# Designing an antibody against a helix and turn surface of YscG

The binder covers a patch of YscG, a type 3 secretion chaperone from Yersinia enterocolitica, where a helix lies beside a short turn joining two other helices. This surface mixes hydrophobic and polar side chains with exposed backbone.

Target sequence: MKYKLNVLLAEIALIGTGNHCHEEANCIAEWLHLKGEEEAVQLIQLSSLMNRGDYASALQQGNKSTYPDLEPWLALCEYRLGLGNALESRLNRLATSQDPRIQTFVNGMKEQLKT

Starting antibody Fv: VH: EVQLVQSGAEVKKPGSSVKVSCKASGGIFRDYAISWVRQAPGQGLEWMGVILPGHDLTDYAQKFQGRVTITADESTSTAYMELSSLRSEDTAVYYCARRPLNSEDLYFDYWGQGTLVTVSS VL: NFMLTQPHSVSESPGKTVTISCTRSSGSISSKLLQWYQQRPGSAPTTVIYRANERFSGVPDRFSGSIDSSSNSASLTISGLKTEDEADYYCQSFDGGTRYWVFGGGTKLTVL

Predicted starting complex, target first:
């Protein structure tokens, strides 16, 4: 099915960004863009930038989007960049999320910040 | 050579605003964060905020939130700090300082020469 | 939130050794996040030590830094004191909780 193929391609692209296959992942992202899968495109691009150490570009790009699933990635960028007030503001907003994955992330990040 | 050159001293009246510039040379401007740190006469250093110039990202110390605005112009490799609603307590030397973005090291490597801002009636 | 406490002043004779302390009020002091800056009279600060014990480019090896976990403090040690070492010295750390910069109150070093 068309839906299942797009999900599989996004997962393969994300794996590629973690294994130095950034050009290949970008090709998949371009295909997904033509299919209108913009959240997956954004996630692949963020993952690629972050795995190359470019947290500032990742955060700048991600802040333009409204996709809730990107929020933990953006918090990690703020942490890596030393943007403490921005990170605190984001974590406080995310603390009210109904998504248990977001709650787990917020609790883990707050524990990390105690040190 | 790495250089941060700041604008000249300013005398301001209470209630006005001041805008201090910091022109960076040496290296790629967007590879560095630019922070602003002030020092009142006879006092220590106080961090005010930061900009990531090529990425339009800023962060401000709580004390200055709402009064400080930090901006940058990549085309001139210049950062700016504007402080509004000036009081006599804002009399200080204002420094810019830079930090590499692609490092886990969170220290300032180079500082500007400082800009004296005097707030008096 | 934490504070970095330094002695207000220290003094010592040329050729001798001085140690400037920097004590963190709460939470554990971190070697990865502790810096020392020098500010000579009328000048901007310059970087001396980062990561508690790494000398910045051009800094003489008579400057050294250390951490003492038992007293939750860092130290800047200057051996073979010279008159040009007369300056204010600031420790600085990044606050892991609020994620912004904390400076010590500064120590005035007088070389007599």
């Amino acid at each position: 099915m068309k839906y299942k193929l797009n999900v599989l391609l996004a997962e393969i692209a994300l794996i590629g960004t973690g294994n130095h296959c950034h050009e290949e992942a970008n090709c998949i992202a371009e295909w997904l863009h033509l299919k209108g899968e913009e959240e997956a495109v954004q996630l692949i691009q963020l993952s690629s930038l972050m795995n190359r150490g470019d947290y500032a570009s990742a955060l700048q790009q991600g802040n333009k989007s409204t996709y809730p699933d990107l929020e933990p990635w953006l918090a990690l960028c703020e942490y890596r960049l030393g943007l403490g007030n921005a990170l605190e503001s984001r974590l406080n907003r995310l603390a009210t999320s109904q998504d248990p994955r977001i709650q787990t992330f917020v609790n883990g990040m707050k524990e990390q910040l105690k040190t | 050579e790495v250089q941060l050159v700041q604008s000249g001293a300013e005398v301001k009246k209470p209630g006005s605003s001041v805008k201090v510039s910091c022109k960076a040379s040496g290296g790629i401007f967007r590879d560095y964060a630019i922070s602003w740190v002030r020092q009142a006469p006879g006092q220590g250093l106080e961090w005010m905020g930061v900009i990531l110039p090529g990425h339009d990202l800023t962060d401000y110390a709580q004390k200055f939130q709402g009064r400080v605005t930090i901006t940058a112009d990549e085309s001139t490799s210049t950062a700016y700090m504007e402080l509004s609603s000036l009081r006599s307590e804002d009399t200080a030397v204002y420094y810019c300082a830079r930090r590499p973005l692609n490092s886990e090291d969170l220290y300032f490597d180079y500082w500007g020469q400082g800009t004296l801002v005097t707030v008096s009636s | 939130n934490f504070m970095l406490t330094q002695p207000h002043s220290v003094s010592e004779s040329p050729g001798k050794t001085v140690t400037i302390s920097c004590t963190r009020s709460s939470g554990s002091i971190s070697s990865k996040l502790l810096q020392w800056y020098q500010q000579r009279p009328g000048s901007a600060p310059t970087t001396v030590i980062y990561r508690a014990n790494e000398r910045f480019s051009g800094v003489p090896d008579r400057f050294s830094g250390s951490i003492d976990s038992s007293s939750n403090s860092a130290s800047l040690t200057i051996s073979g004191l010279k008159t040009e070492d007369e300056a204010d010295y600031y420790c600085q750390s990044f606050d892991g909780g609020t994620r912004y910069w904390v400076f010590g109150g500064g120590t005035k070093l007088t070389v007599l």

Nothing here is measured: all structures and outcomes come from computational prediction. Numbering runs sequentially along each chain. Antibody residues are marked heavy or light, and unmarked residues belong to the target.

At the outset, heavy CDR-H2 meets the helix from Ala56 to Gln60 and the stretch from Leu81 to Ala86. Heavy CDR-H3 reaches Arg80 and Leu81, while light CDR-L3 covers Tyr79, Gly82, Gly84 and Leu113. This design is the current lead until a candidate beats it.

## Candidate 1

Light p.Gly96Asp adds a charge to CDR-L3, where the glycine only grazes Leu113. It comes out behind in the prediction and is dropped. The modelled complex is too uncertain to show why.

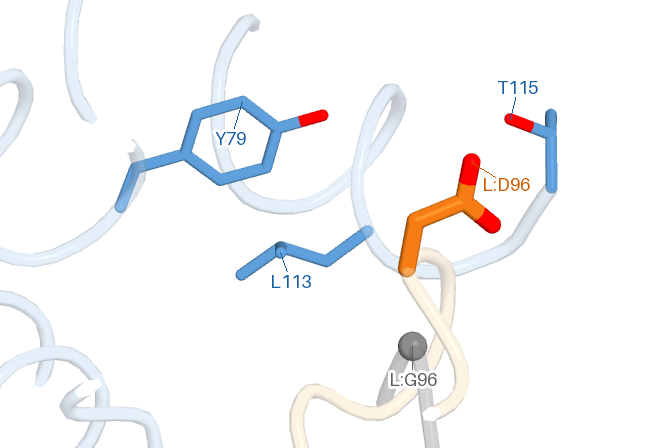
Light p.Gly96Asp near Tyr79, Leu113 and Thr115, with the old residue gray, the new one orange and target residues blue. In every panel, a dashed line is a polar contact in that particular model; only those that persist from model to model count as bonds in the text.

## Candidate 2

Heavy p.His55Tyr joins light p.Gly96Asp and light p.Thr98Gly. The histidine rests against Ala56, Ser57 and Gln60 and hydrogen bonds to Ser57; light Gly96 and light Thr98 brush Leu113 and Gly84, respectively. The trio comes out ahead in the prediction and becomes the current lead.

Heavy Tyr55 covers the same residues without the Ser57 bond, light Asp96 meets Lys114, and light Gly98 skims Gly82 and Gly84. Since the aspartate loses alone, the gain probably depends on one or both companions.

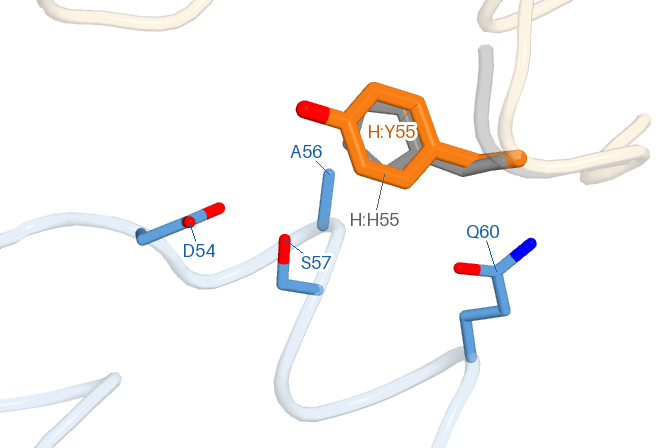
Heavy p.His55Tyr beside Asp54, Ala56, Ser57 and Gln60.

## Candidate 3

Light p.Glu54Lys reverses a CDR-L2 charge that has no lasting target contact. The prediction is about level, so the current lead stays. The lysine also finds no partner, which probably explains the indifference.

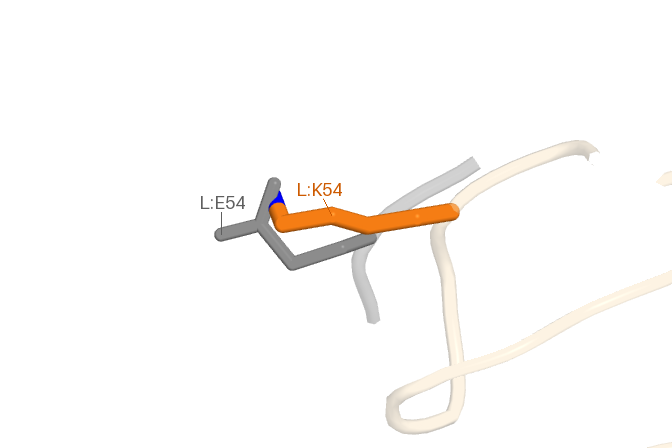
Light p.Glu54Lys, with no target residue near enough to draw.

## Candidate 4

Heavy p.Leu57Phe enlarges a side chain lying against Ala56 and Leu59. This candidate falls behind in the prediction. The ring reaches Leu59, Gln60 and Leu83, but heavy Tyr55 loses its backbone bond to Gln60, and heavy Asp59 its bond to Ala86. The changed shape may unsettle these neighbours.

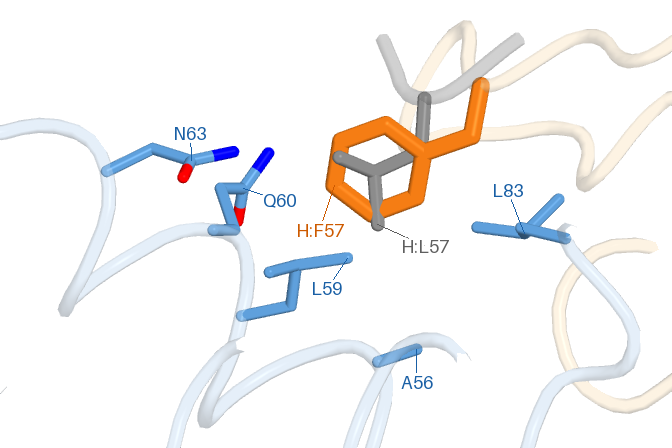
Heavy p.Leu57Phe among Ala56, Leu59, Gln60 and Leu83.

## Candidate 5

Light p.Asp96Tyr replaces the aspartate touching Lys114. The prediction puts it ahead, and it is carried forward. The tyrosine lies against Tyr79 and Leu113 and hydrogen bonds to the Tyr79 backbone. In this setting, a ring tipped with a hydroxyl seems to suit a hydrophobic patch edged by polar backbone.

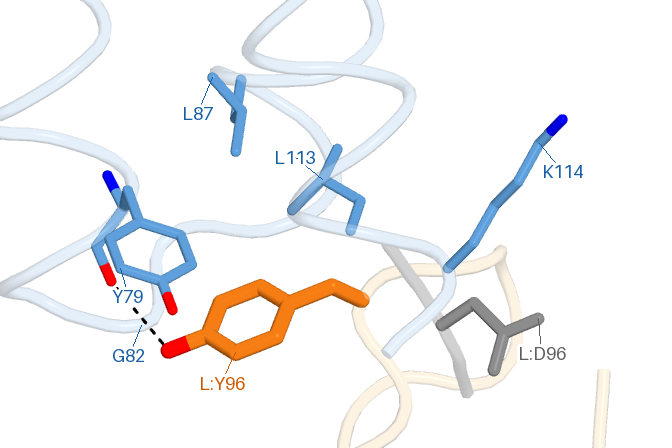
Light p.Asp96Tyr with Tyr79, Leu113 and Lys114.

## Candidate 6

Heavy p.Leu106Phe alters a CDR-H3 contact with Gly82, while light p.Glu54Lys lies off the interface. Together they come out behind. The phenylalanine adds contact with Leu81, but heavy Gly54 and heavy Tyr55 lose interactions with Gln60, which may outweigh that gain.

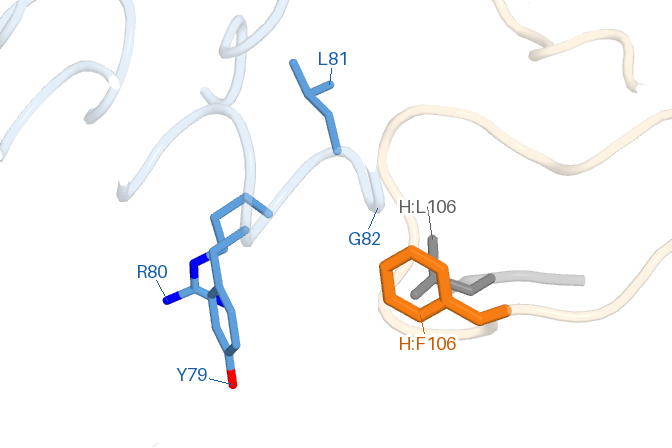
Heavy p.Leu106Phe facing Tyr79 through Gly82.

## Candidate 7

Light p.Phe94Tyr adds a hydroxyl to a ring resting on Gly82. It roughly ties with the current lead and is not kept. New hydrogen bonds reach the backbone of Gly82 and Gly84, but heavy Glu104 loses its salt bridge to Arg80, perhaps cancelling the benefit.

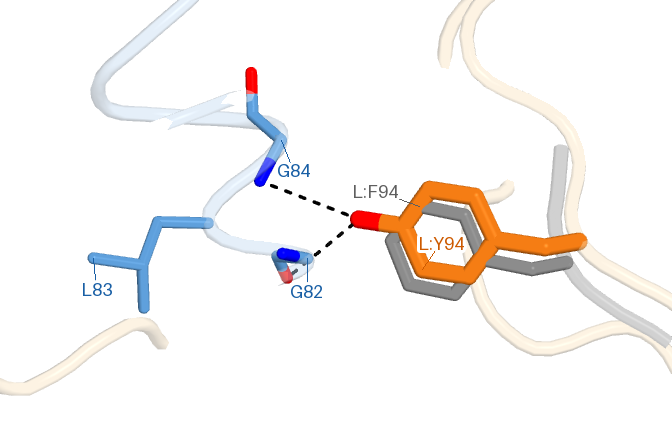
Light p.Phe94Tyr beside Gly82, Leu83 and Gly84.

## Candidate 8

Light p.Phe94Leu swaps that same ring on Gly82 for a smaller side chain. Slightly ahead in the prediction, it becomes the current lead. The leucine has no stable target contact, but light Gly97 gains a backbone-to-backbone hydrogen bond with Gly84. Less bulk may let CDR-L3 settle against the turn.

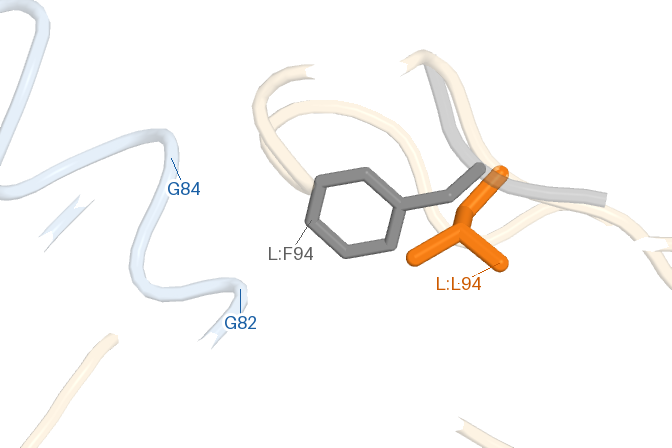
Light p.Phe94Leu near Gly82 and Gly84.

## Candidate 9

This candidate combines heavy p.Tyr55Trp, heavy p.Asp59His and light p.Gly98Met. The tyrosine covers Ala56, Ser57 and Gln60, the aspartate hydrogen bonds to the backbone of Gly84, Asn85 and Ala86, and the glycine shares a backbone bond with Gly84.

It comes out far behind, with no reliable placement on the target. A carboxylate suits the free backbone NH groups at the start of a helix, so losing heavy Asp59 is a plausible cause, though the mutations are not tested separately.

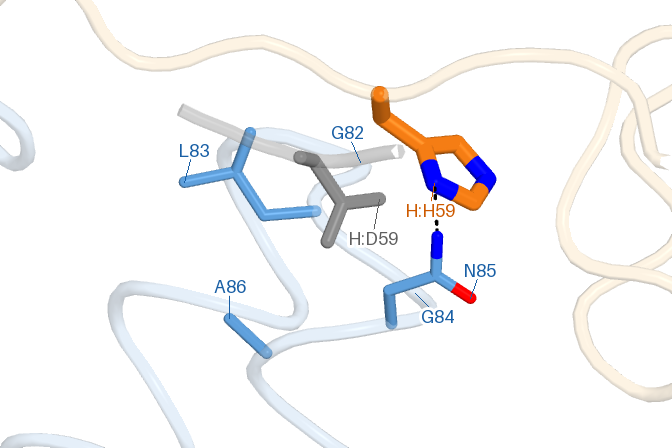
Heavy p.Asp59His alongside Gly82 through Ala86.

## Candidate 10

Heavy p.Leu106Phe accompanies light p.Gly98Pro and light p.Arg99Lys. The leucine now grazes Leu81, the glycine bonds to Gly84, and the arginine has a backbone bond to Asn85 and a salt bridge to Glu88. The result is probably behind, and the current lead stands.

The lysine keeps the salt bridge, and both new rings meet Tyr79 and Gly82. However, the backbone bonds from light positions 98 and 99 disappear, possibly because proline stiffens the loop and lacks a backbone NH.

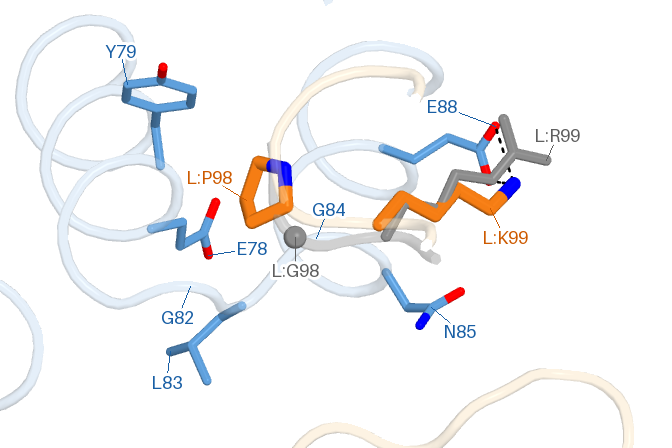
Light p.Arg99Lys and light p.Gly98Pro with Tyr79, Gly84, Asn85 and Glu88.

## Candidate 11

Heavy p.Arg99Trp replaces the CDR-H3 arginine that hydrogen bonds to the Leu81 backbone. The prediction leaves it far behind. Tryptophan touches Leu81 without that bond, and heavy-chain bonds to Asn85 and Ala86 also vanish. Hydrophobic contact apparently cannot replace arginine's long, flexible hydrogen bond donor.

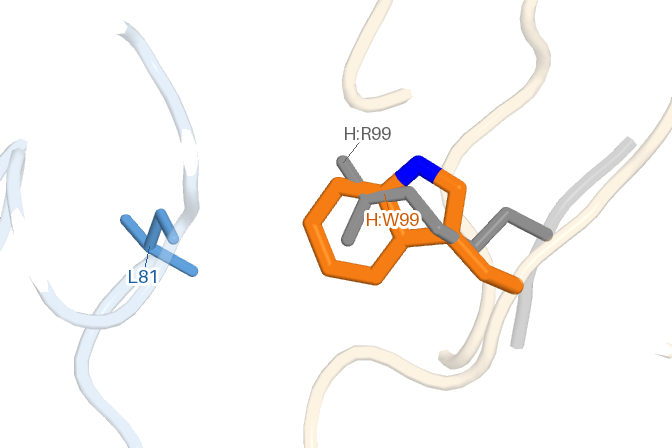
Heavy p.Arg99Trp next to Leu81.

## Candidate 12

Light p.Trp101Phe shrinks a residue that only brushes Gly82. It comes out behind. The phenylalanine makes no lasting contact, and the antibody shifts, losing heavy-chain bonds to Gln60 and Asn85. The tryptophan may therefore support the arrangement of the binding loops.

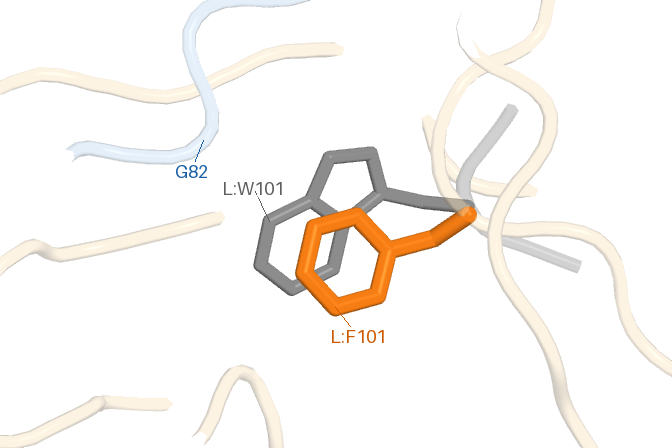
Light p.Trp101Phe near Gly82.

## Candidate 13

Heavy p.Leu57Val shortens the side chain on Leu59, and light p.Gly98Thr replaces the glycine bonded to Gly84. The pair lands far behind in the prediction. Valine touches Leu59 and Leu83, but threonine loses the backbone bond, and heavy-chain bonds to Asn85 go too. A branched residue may crowd the turn, although either mutation could be responsible.

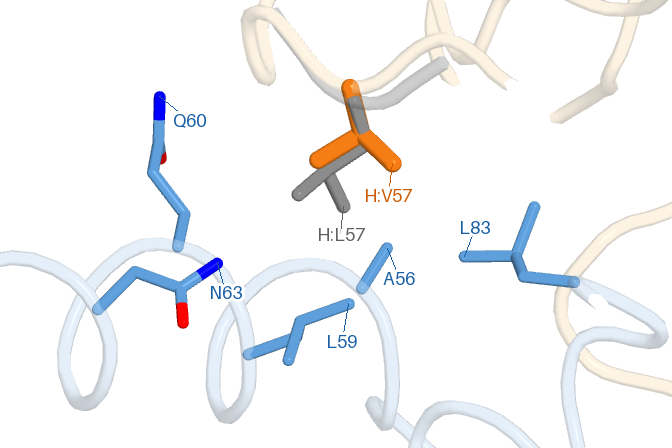
Heavy p.Leu57Val among Ala56, Leu59, Gln60 and Leu83.

## Candidate 14

Heavy p.Arg30Ser, heavy p.Leu57Thr and light p.Arg99Leu change, respectively, a glancing contact with Gln60, packing against Leu59 and the salt bridge to Glu88. This set comes out far behind.

The antibody shifts, with the serine out of steady contact and the threonine just grazing Leu83. Light Leu99 touches Glu88 but cannot pair with its charge. Losing both a hydrophobic contact and a salt bridge probably contributes.

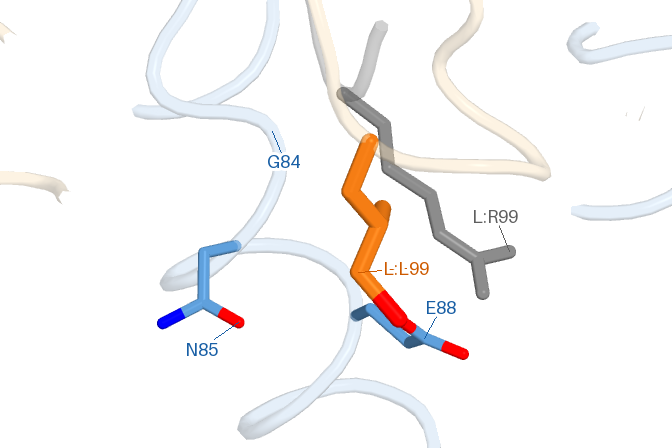
Light p.Arg99Leu beside Gly84, Asn85 and Glu88.

## Candidate 15

Light p.Glu54Lys, away from the target, comes with light p.Tyr96Asp, which removes a ring now resting on Thr115. The prediction is about even, and neither is kept. The aspartate touches and hydrogen bonds to Tyr79, suggesting that tyrosine's earlier advantage depends on its surroundings.

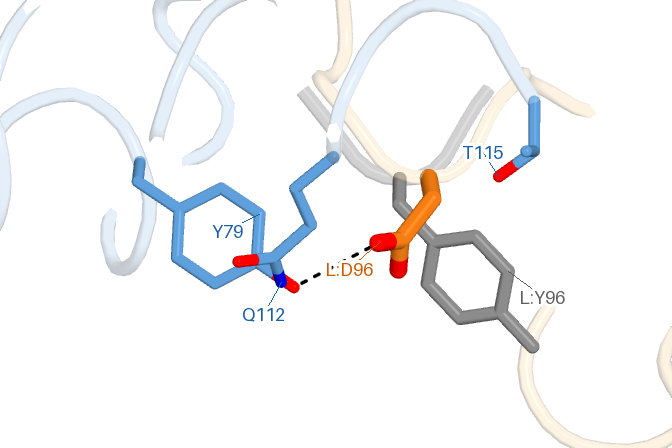
Light p.Tyr96Asp with Tyr79, Gln112 and Thr115.

## Candidate 16

Heavy p.Leu106Phe is paired with light p.Leu94Ser. The heavy leucine skims Leu81, while the light one has no stable contact. The pair comes out ahead in the prediction and becomes the current lead.

The phenylalanine covers Leu81 and Gly82. The serine stays off the target, but light Gly97 gains a backbone bond with Leu83. Because heavy Phe106 also appears in less successful candidates, the small serine may be making room for it, though neither mutation is tested alone.

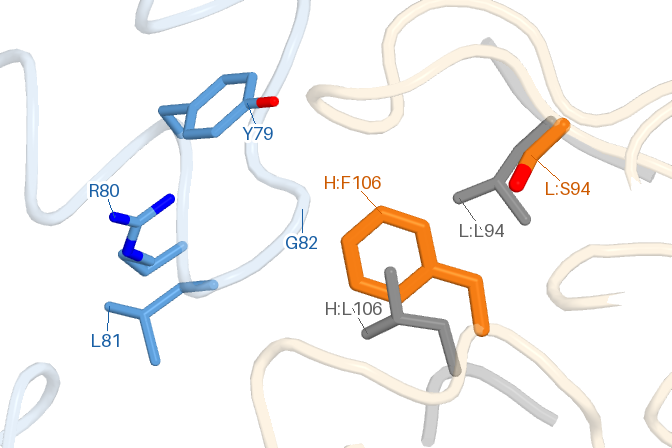
Heavy p.Leu106Phe and light p.Leu94Ser with Tyr79 through Gly82.

## Candidate 17

Heavy p.Tyr55Thr removes the ring over Ala56, Ser57 and Gln60, and light p.Gly97Met replaces the glycine bonded to Leu83 and Gly84. The prediction places this behind. Threonine loses Ser57, while methionine trades the backbone bonds for contact with Leu87 and Glu88. Either loss could matter.

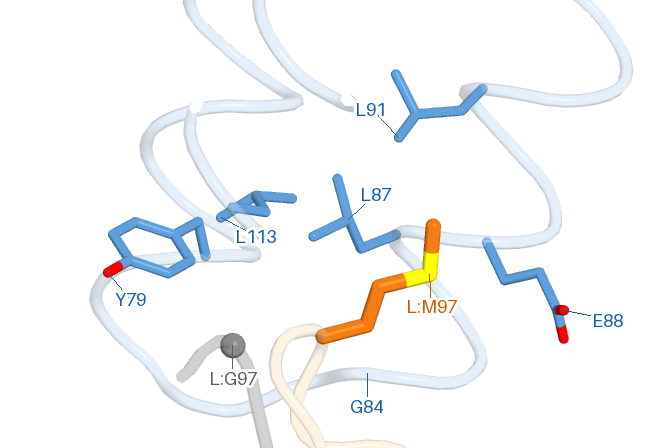
Light p.Gly97Met near Gly84, Leu87 and Glu88.

## Candidate 18

Light p.Gly97Met returns with heavy p.Phe106Trp and light p.Gly27Leu. Beforehand, light Gly97 bonds to Leu83 and Gly84, heavy Phe106 covers Leu81 and Gly82, and light Gly27 grazes Thr115. The candidate finishes about level and is not adopted.

Tryptophan retains only Gly82, and leucine brushes Lys114 and Thr115. Methionine lies against Gly84, Leu87, Glu88 and Leu113, perhaps making up for the lost backbone bonds. This hints that losing heavy Tyr55 hurts the previous candidate.

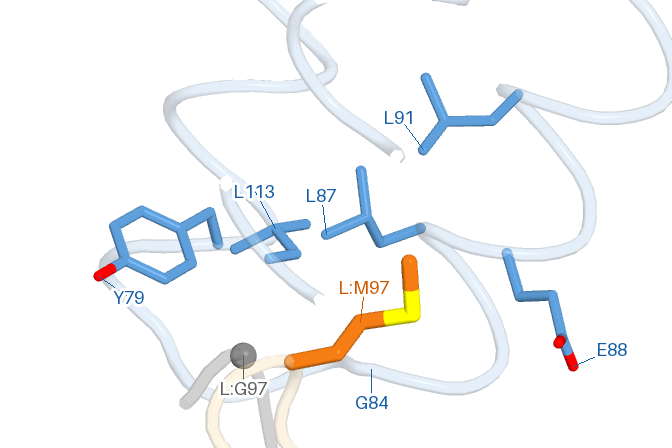
Light p.Gly97Met with Gly84, Leu87, Glu88 and Leu113.

## Candidate 19

Heavy p.Ser103Pro stiffens CDR-H3 where it touches Arg80. The prediction hardly moves, so the serine stays. Proline keeps that contact and adds the target's Tyr55, suggesting that either residue fits.

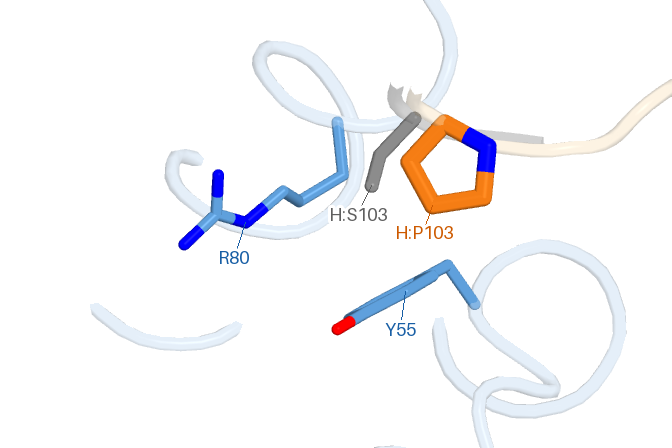
Heavy p.Ser103Pro beside the target's Tyr55 and Arg80.

## What this surface wants from a binder

Candidate 16 is the best overall, far ahead of the start in the prediction, with a moderately confident interface. It carries heavy p.His55Tyr, heavy p.Leu106Phe, light p.Phe94Ser, light p.Gly96Tyr and light p.Thr98Gly.

Final sequence: VH: EVQLVQSGAEVKKPGSSVKVSCKASGGIFRDYAISWVRQAPGQGLEWMGVILPGYDLTDYAQKFQGRVTITADESTSTAYMELSSLRSEDTAVYYCARRPLNSEDFYFDYWGQGTLVTVSS VL: NFMLTQPHSVSESPGKTVTISCTRSSGSISSKLLQWYQQRPGSAPTTVIYRANERFSGVPDRFSGSIDSSSNSASLTISGLKTEDEADYYCQSSDYGGRYWVFGGGTKLTVL

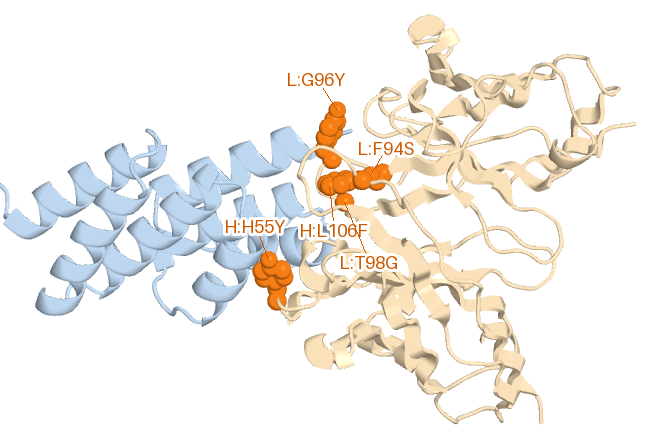
The final complex, with the target pale blue, the binder pale orange and side chains that differ from the start as orange spheres.

Above all, the predictions favor hydrogen bonds to the exposed backbone from Leu81 to Ala86. Heavy Arg99 supplies a long donor and heavy Asp59 a compact acceptor, while light Gly97 and light Gly98 bring their own backbone close. A positive side chain at light position 99 pairs with Glu88.

Around this polar centre, they favor fitted packing: heavy Tyr55 on the helix, heavy Leu57 against Leu59, and heavy Phe106 over Leu81 and Gly82 when light position 94 is small. Light Tyr96 suits Tyr79, although aspartate can serve in some settings.

The predictions argue against putting tryptophan in place of heavy Arg99, reshaping heavy Leu57 or shrinking light Trp101, and less certainly against replacing heavy Asp59 or light Gly98. Extra contact seldom helps when it costs the hydrogen bonds around the turn.